The target was a peptidase inhibitor I78 family protein from Qipengyuania. Its site combined an exposed strand with neighbouring helices and loops, and was engaged by a 91-residue minibinder. Every effect described here rests on a computed assessment of a predicted interface; neither structures nor outcomes were measured.

Target sequence: MSVTACAPRHSSLTERAAAEGACDARPAQVHVGQQASQEIAQRIQDVTRARIFEWIEPDMIVTTAFSPWRVRVTLNGEGRITAITCG

Starting binder sequence: GEEYTVEVGNLRATARRVGKDNYIVEIEFYDDNGNVVGREEISYSKKSKHPYQGYRLGDDILPMDFKKYFSPENFKKFLKELQEFIERVLQ

Predicted starting complex, target first:
Amino acid sequence: MSVTACAPRHSSLTERAAAEGACDARPAQVHVGQQASQEIAQRIQDVTRARIFEWIEPDMIVTTAFSPWRVRVTLNGEGRITAITCG
Amino acid sequence: GEEYTVEVGNLRATARRVGKDNYIVEIEFYDDNGNVVGREEISYSKKSKHPYQGYRLGDDILPMDFKKYFSPENFKKFLKELQEFIERVLQ
């Protein structure tokens, strides 16, 4: 029994998603108003635990399908963050 | 609109043009039995001033600079990086 502690490879993404939980935008709200940057994007992705990060820029066509693992960071025309949402 | 599909390892990705400079990228993740175990859709604009996108797994993030990957050849290179990243993190 103990020798089988190594997880099967083919199911590990599903198990990891369940263990990590869904995206939570609440801890990232302090970043609203900040200028977009790679460092801030990585920090937002880290604190939200999002699997996928997307910028939403003016006039961008975006998917409408909901994802519980995705954080979206909306920018204004000056490149400042105006909203941080999951979905 | 132009569309292309590439496969590397357990990944299949389709990049589909949905506007003049806008694409939707769908990435499907397969297990060794051919079952889809994950699917993500990612929106991208070629005019974006902030091309960073990231794929997080655990405490690690693989940056996904999609501006660089909008050709079949480059997108295949990206999928190879993603497959290797997933394999490293899940080991």

At the start, binder Gly54 and Arg56, in the fifth strand, paired backbone to backbone with target Phe53 and Arg51. Each candidate was made from, and compared with, the best design so far, called the incumbent.

The first candidate, Tyr55Asn with Leu57Ala in the fifth strand, was predicted to weaken binding greatly. The tyrosine had rested against target Arg51 and Ile52, and the leucine against target Leu13 and Arg16. No reliable pose emerged, plausibly because the smaller side chains offered too little nonpolar surface.

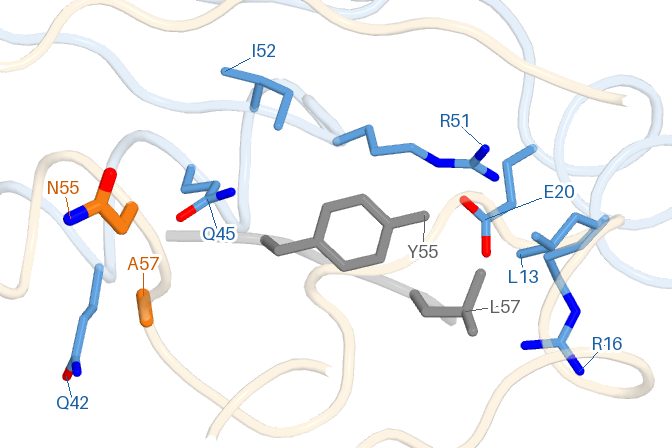
Tyr55Asn and Leu57Ala on the earlier pose near target Leu13, Arg16, Arg51 and Ile52, with old side chains gray, new ones orange and target residues blue. Each close-up shows one of several predicted models, with close polar atoms joined by dashes; the description keeps to bonds found in a majority of the models.

Pairing fourth-strand Ser43Asp with Tyr55Phe was predicted to weaken binding. Aspartate kept serine's contacts with target Glu54, Val62 and Thr63, adding hydrogen bonds to Thr64 and a salt bridge to Arg72. However, its charge lay near target Glu54, and the phenylalanine lost target Arg51. Either cost might have outweighed the gains.

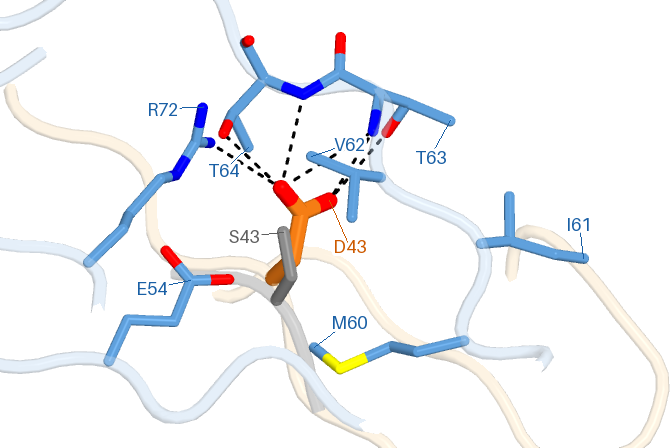
Ser43Asp among target Glu54, Val62, Thr63, Thr64 and Arg72.

Gly38Leu, in the fourth strand, was predicted to strengthen binding. Glycine had made no lasting contact, whereas leucine reached target Leu13 and Ala17. Covering that nonpolar patch probably outweighed a lost hydrogen bond between binder Glu40 and target Ser67. This candidate became the incumbent.

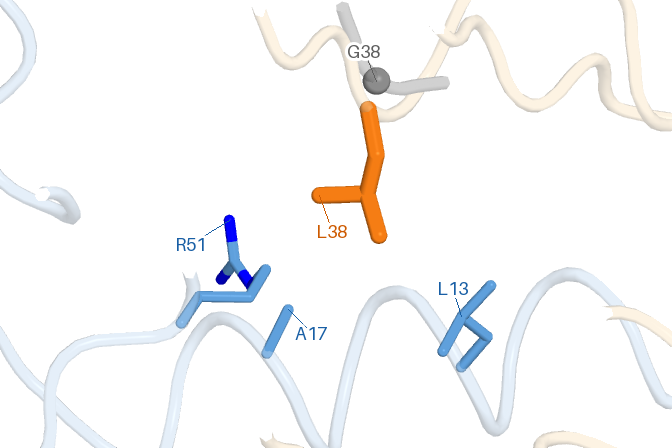
Gly38Leu beside target Leu13, Ala17 and Arg51.

Next came Glu41Thr, Tyr55Phe and Glu84Asp, together predicted to strengthen binding. Binder position 41 kept its backbone hydrogen bond to target Arg70, position 55 kept target Arg51 but lost Ile52, and helical position 84 stayed off the interface. These contacts did not explain the gain, but all three substitutions were carried forward.

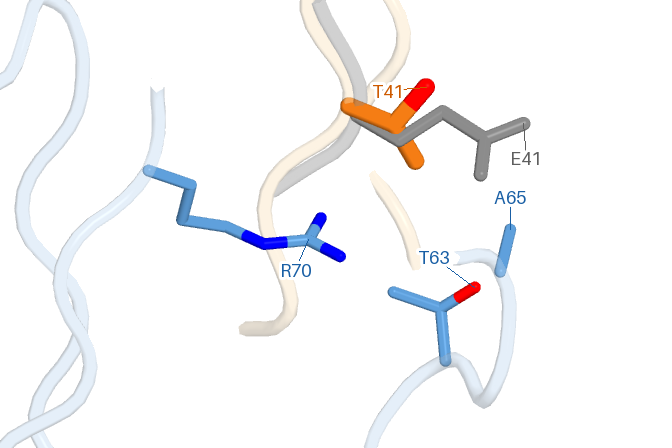
Glu41Thr near target Thr63, Ala65 and Arg70.

His50Leu, Gln53Phe and Ile61Leu were jointly predicted to weaken binding sharply. In a shifted pose, binder loop position 50 traded target Leu75 for Ser37, and position 53 lost its faint contact with the target strand. Binder position 61, in the sixth strand, left target Gln45 and Asp46 for Arg51.

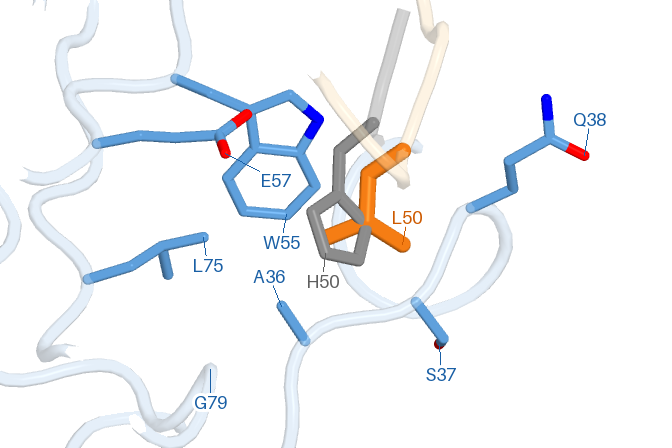
His50Leu near target Ala36, Ser37, Trp55 and Leu75.

A candidate combining Leu38Val and Ile61Leu was predicted to weaken binding severely. In the incumbent, binder Leu38 lay against target Arg51, and binder Ile61 against target Gln45 and Asp46. The variant could not be placed confidently, although both replacements were hydrophobic, suggesting that reach or branching mattered.

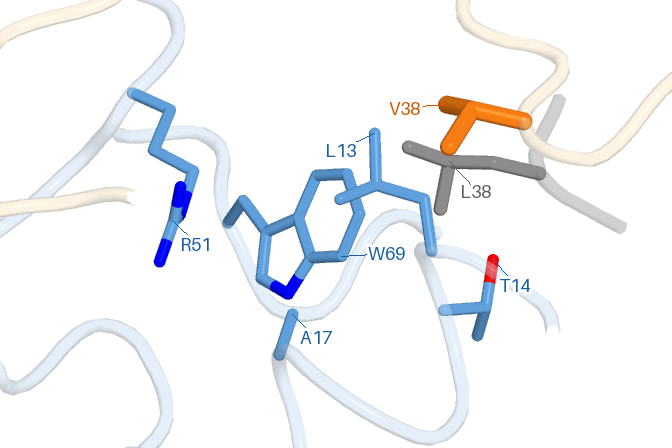
Leu38Val with target Leu13, Ala17, Arg51 and Trp69.

His50Leu with Gln53Phe was predicted to weaken binding greatly. Again the leucine exchanged target Leu75 for Ser37, the phenylalanine found no steady partner, and the pose moved, separating binder Leu38 and Glu40 from target Arg51. That disruption therefore did not require Ile61Leu.

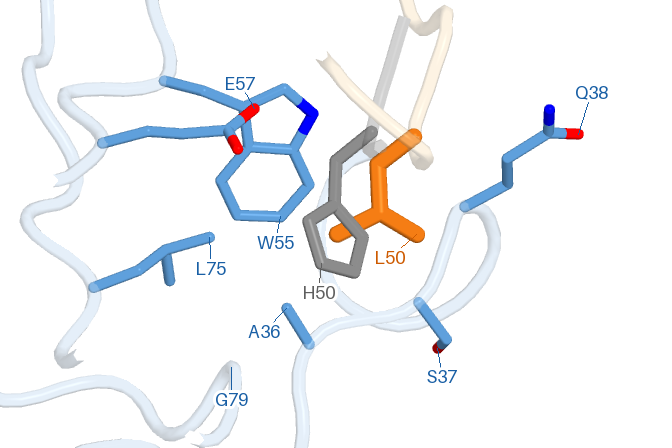
His50Leu beside target Ala36, Ser37, Trp55 and Leu75.

In the binder's helix, Leu90Phe was predicted to weaken binding substantially. Leucine had nestled against target Ser11, Ser12, Leu13 and Arg16. Phenylalanine held none of these, and binder Leu57 also lost target Leu13 and Arg16. The larger, rigid ring probably fitted this shared patch poorly.

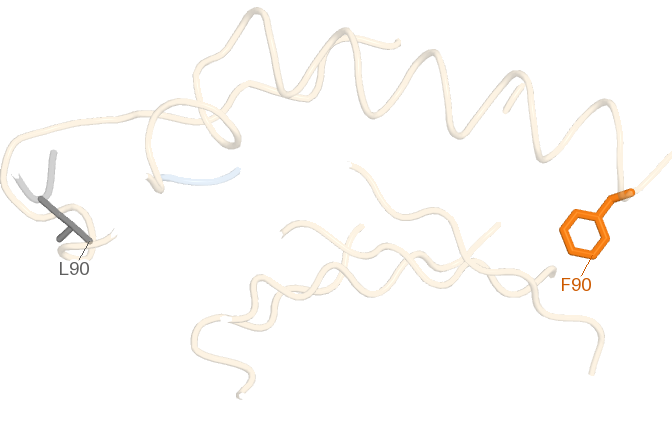
Leu90Phe with the old binder laid onto the new pose and no target residue near enough to draw.

Ile61Leu alone was predicted to weaken binding greatly. The side chain left target Gln45 and Asp46 and only grazed Arg51 as the pose shifted. Because these residues are isomers, the result pointed to shape: isoleucine's branch next to the backbone may have helped seat the binder.

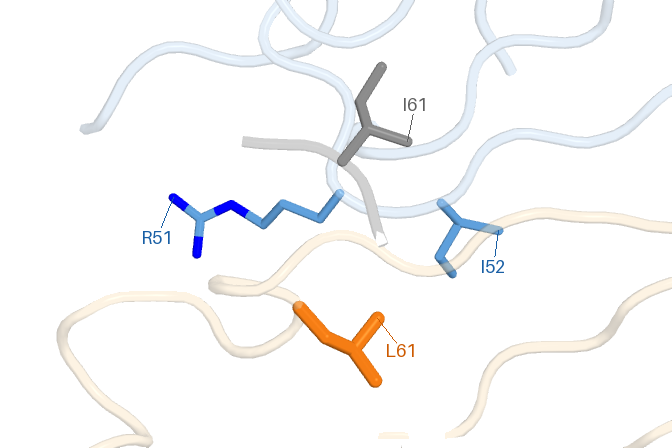
Ile61Leu near target Arg51 and Ile52, with the old binder laid onto the new pose.

Together, Ser43Asn, Phe55Ala and Ile61Thr were predicted to weaken binding severely. The serine had hydrogen-bonded to target Glu54 and Thr63, the phenylalanine had covered target Arg51, and the isoleucine had met target Gln45 and Asp46. With all these altered and no dependable pose, blame could not be apportioned.

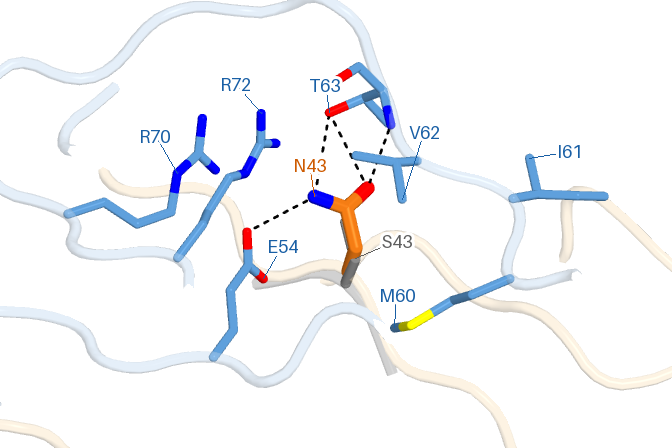
Ser43Asn among target Glu54, Val62, Thr63 and Arg72.

The combination of Ser43Thr, Ser45Ile and Gln53Lys was predicted to weaken binding greatly. Binder Ser43 and Ser45 had fitted against target Val62 and Met60, while binder Gln53 only brushed the target strand. No convincing complex resulted; perhaps the branched replacements crowded the target loop.

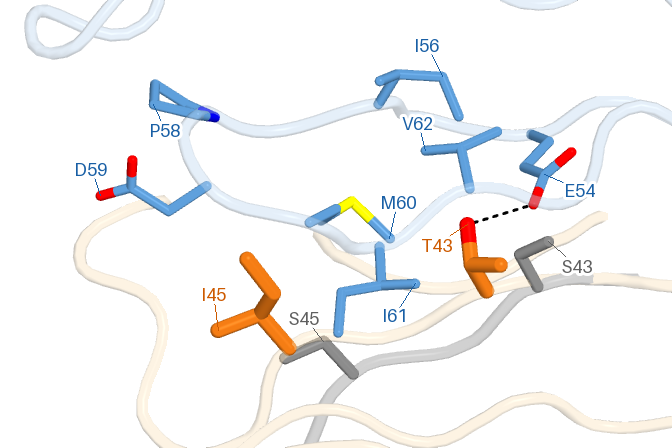
Ser43Thr and Ser45Ile near target Glu54, Met60 and Val62.

Gly54Lys was predicted to weaken binding drastically. Glycine's backbone had hydrogen-bonded to target Gln45, and the lysine variant had no trustworthy placement. So close an approach probably left little room for a side chain.

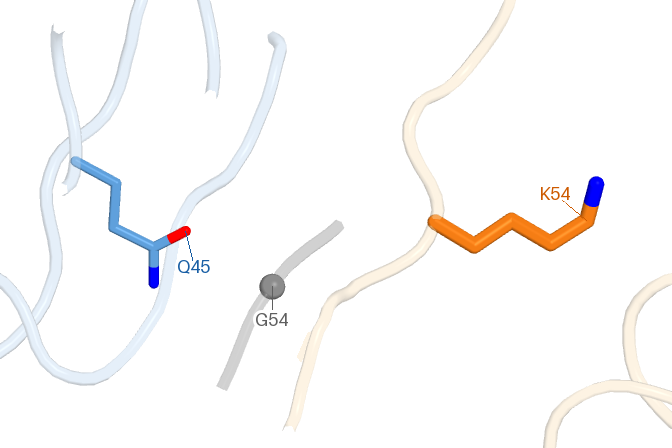
Gly54Lys laid onto the earlier pose beside target Gln45.

Gly19Thr, Phe55Leu and Arg56Gly were collectively predicted to weaken binding sharply. Binder position 19 still skimmed target Ile61, while position 55 left target Arg51. The arginine had formed a salt bridge with target Glu20 and hydrogen bonds to the target backbone from Arg49 to Arg51. In the shifted pose, glycine offered only a backbone bond to target Gln45, so losing that network likely contributed.

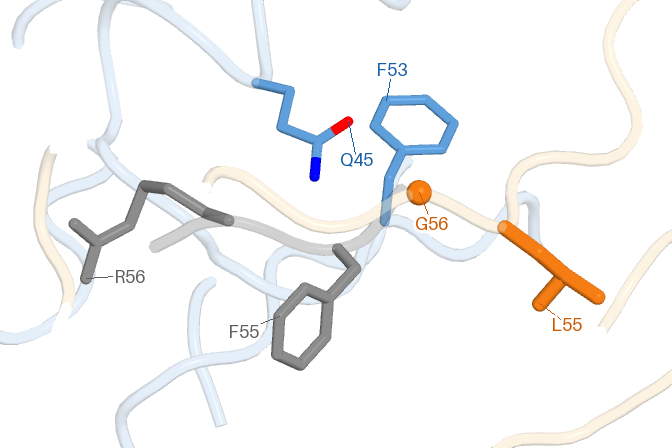
Arg56Gly and Phe55Leu near target Gln45 and Phe53, with the old binder laid onto the new pose.

Introducing Ser43Ile, His50Arg and Gly58Tyr was predicted to weaken binding greatly, and no credible pose remained. Isoleucine lacked serine's hydrogen-bonding hydroxyl, arginine replaced a ring lodged against target Ala36, Trp55 and Leu75, and tyrosine replaced a loop glycine whose backbone had bonded to target Glu20 and Arg49. Any of these could have mattered.

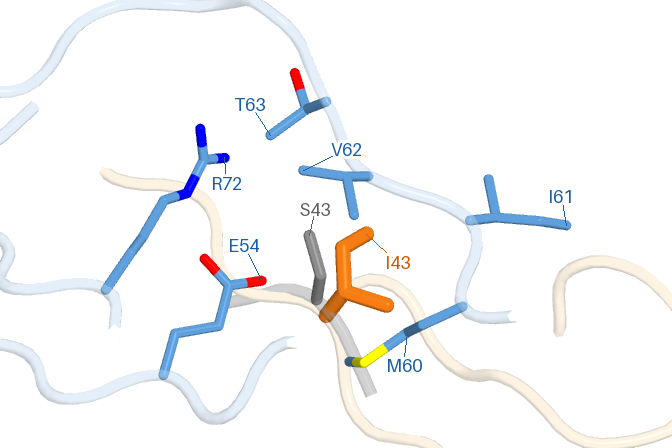
Ser43Ile with target Glu54, Val62, Thr63 and Arg72.

Arg17Glu with His50Leu was predicted to leave binding essentially unchanged, so the incumbent stayed. Binder position 17, in the second strand, had no steady contact before or after. The leucine lost target Leu75 but retained Ala36 and Trp55, apparently enough in this setting.

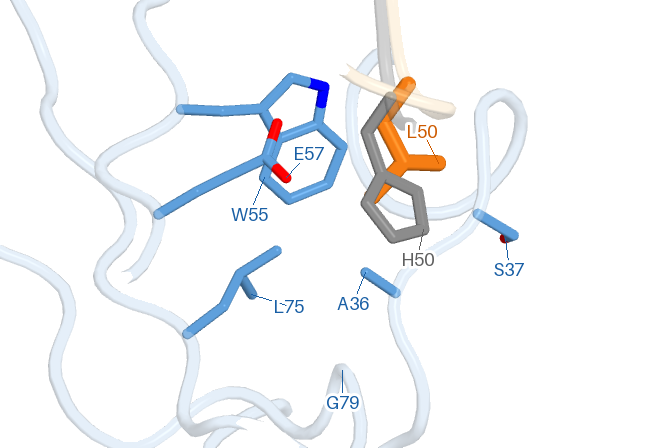
His50Leu alongside target Ala36, Trp55, Glu57 and Leu75.

Arg17Glu with Gln53Phe was predicted to strengthen binding, and both were kept. Where glutamine had only brushed the target strand, phenylalanine settled against target Ile52. Binder Glu17 made no steady contact, but its neighbour Val18 gained target Ile61, and binder His50 gained a backbone hydrogen bond to target Glu57. Added nonpolar packing may have helped, though neither substitution was tested alone. Gln53Phe had fared badly alongside His50Leu, so its effect seemed to depend on context.

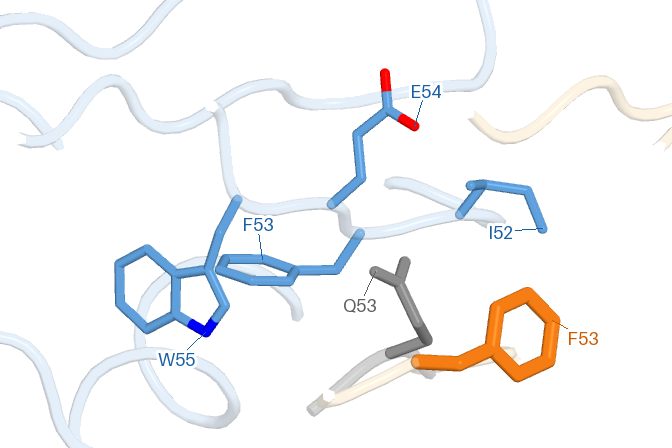
Gln53Phe beside target Ile52, Phe53, Glu54 and Trp55.

That candidate was the best overall, carrying Arg17Glu, Gly38Leu, Glu41Thr, Gln53Phe, Tyr55Phe and Glu84Asp. Its interface was confidently modelled, and it was predicted to bind far more strongly than the starting design.

Final binder sequence: GEEYTVEVGNLRATAREVGKDNYIVEIEFYDDNGNVVLRETISYSKKSKHPYFGFRLGDDILPMDFKKYFSPENFKKFLKELQDFIERVLQ

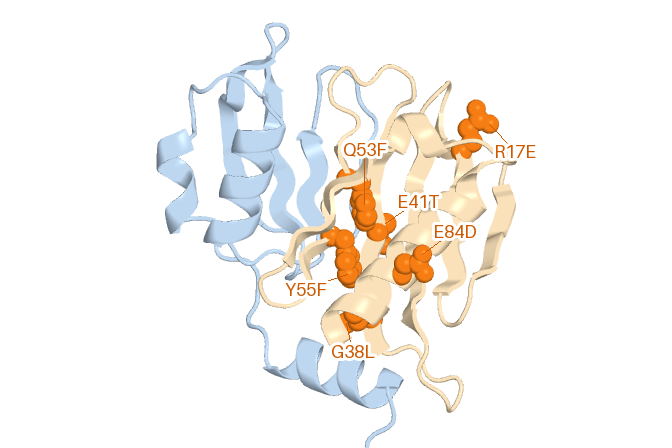
The final complex, with the target pale blue, the binder pale orange and side chains that differ from the start as orange spheres.

For this target, the predictions favored a binder strand paired with target Arg51 to Phe53. In that strand they favored glycine at 54 for close approach, arginine at 56 to reach target Glu20 and the nearby backbone, an aromatic ring at 55 and, in a suitable context, phenylalanine at 53. Around target Leu13, they favored leucines at binder positions 38, 57 and 90, with Leu38 the only gain isolated by a single substitution. Binder Ser43 supplied a small hydroxyl near target Glu54 and Thr63, and binder Ile61 suited the helix surface at target Gln45 and Asp46.

The clearest things to avoid in the binder were lysine at 54, leucine at 61 and phenylalanine at 90. With less certainty, because the substitutions came in groups, the predictions also disfavored larger or charged residues at 43, smaller ones at 55 to 57, and leucine at 50 combined with phenylalanine at 53.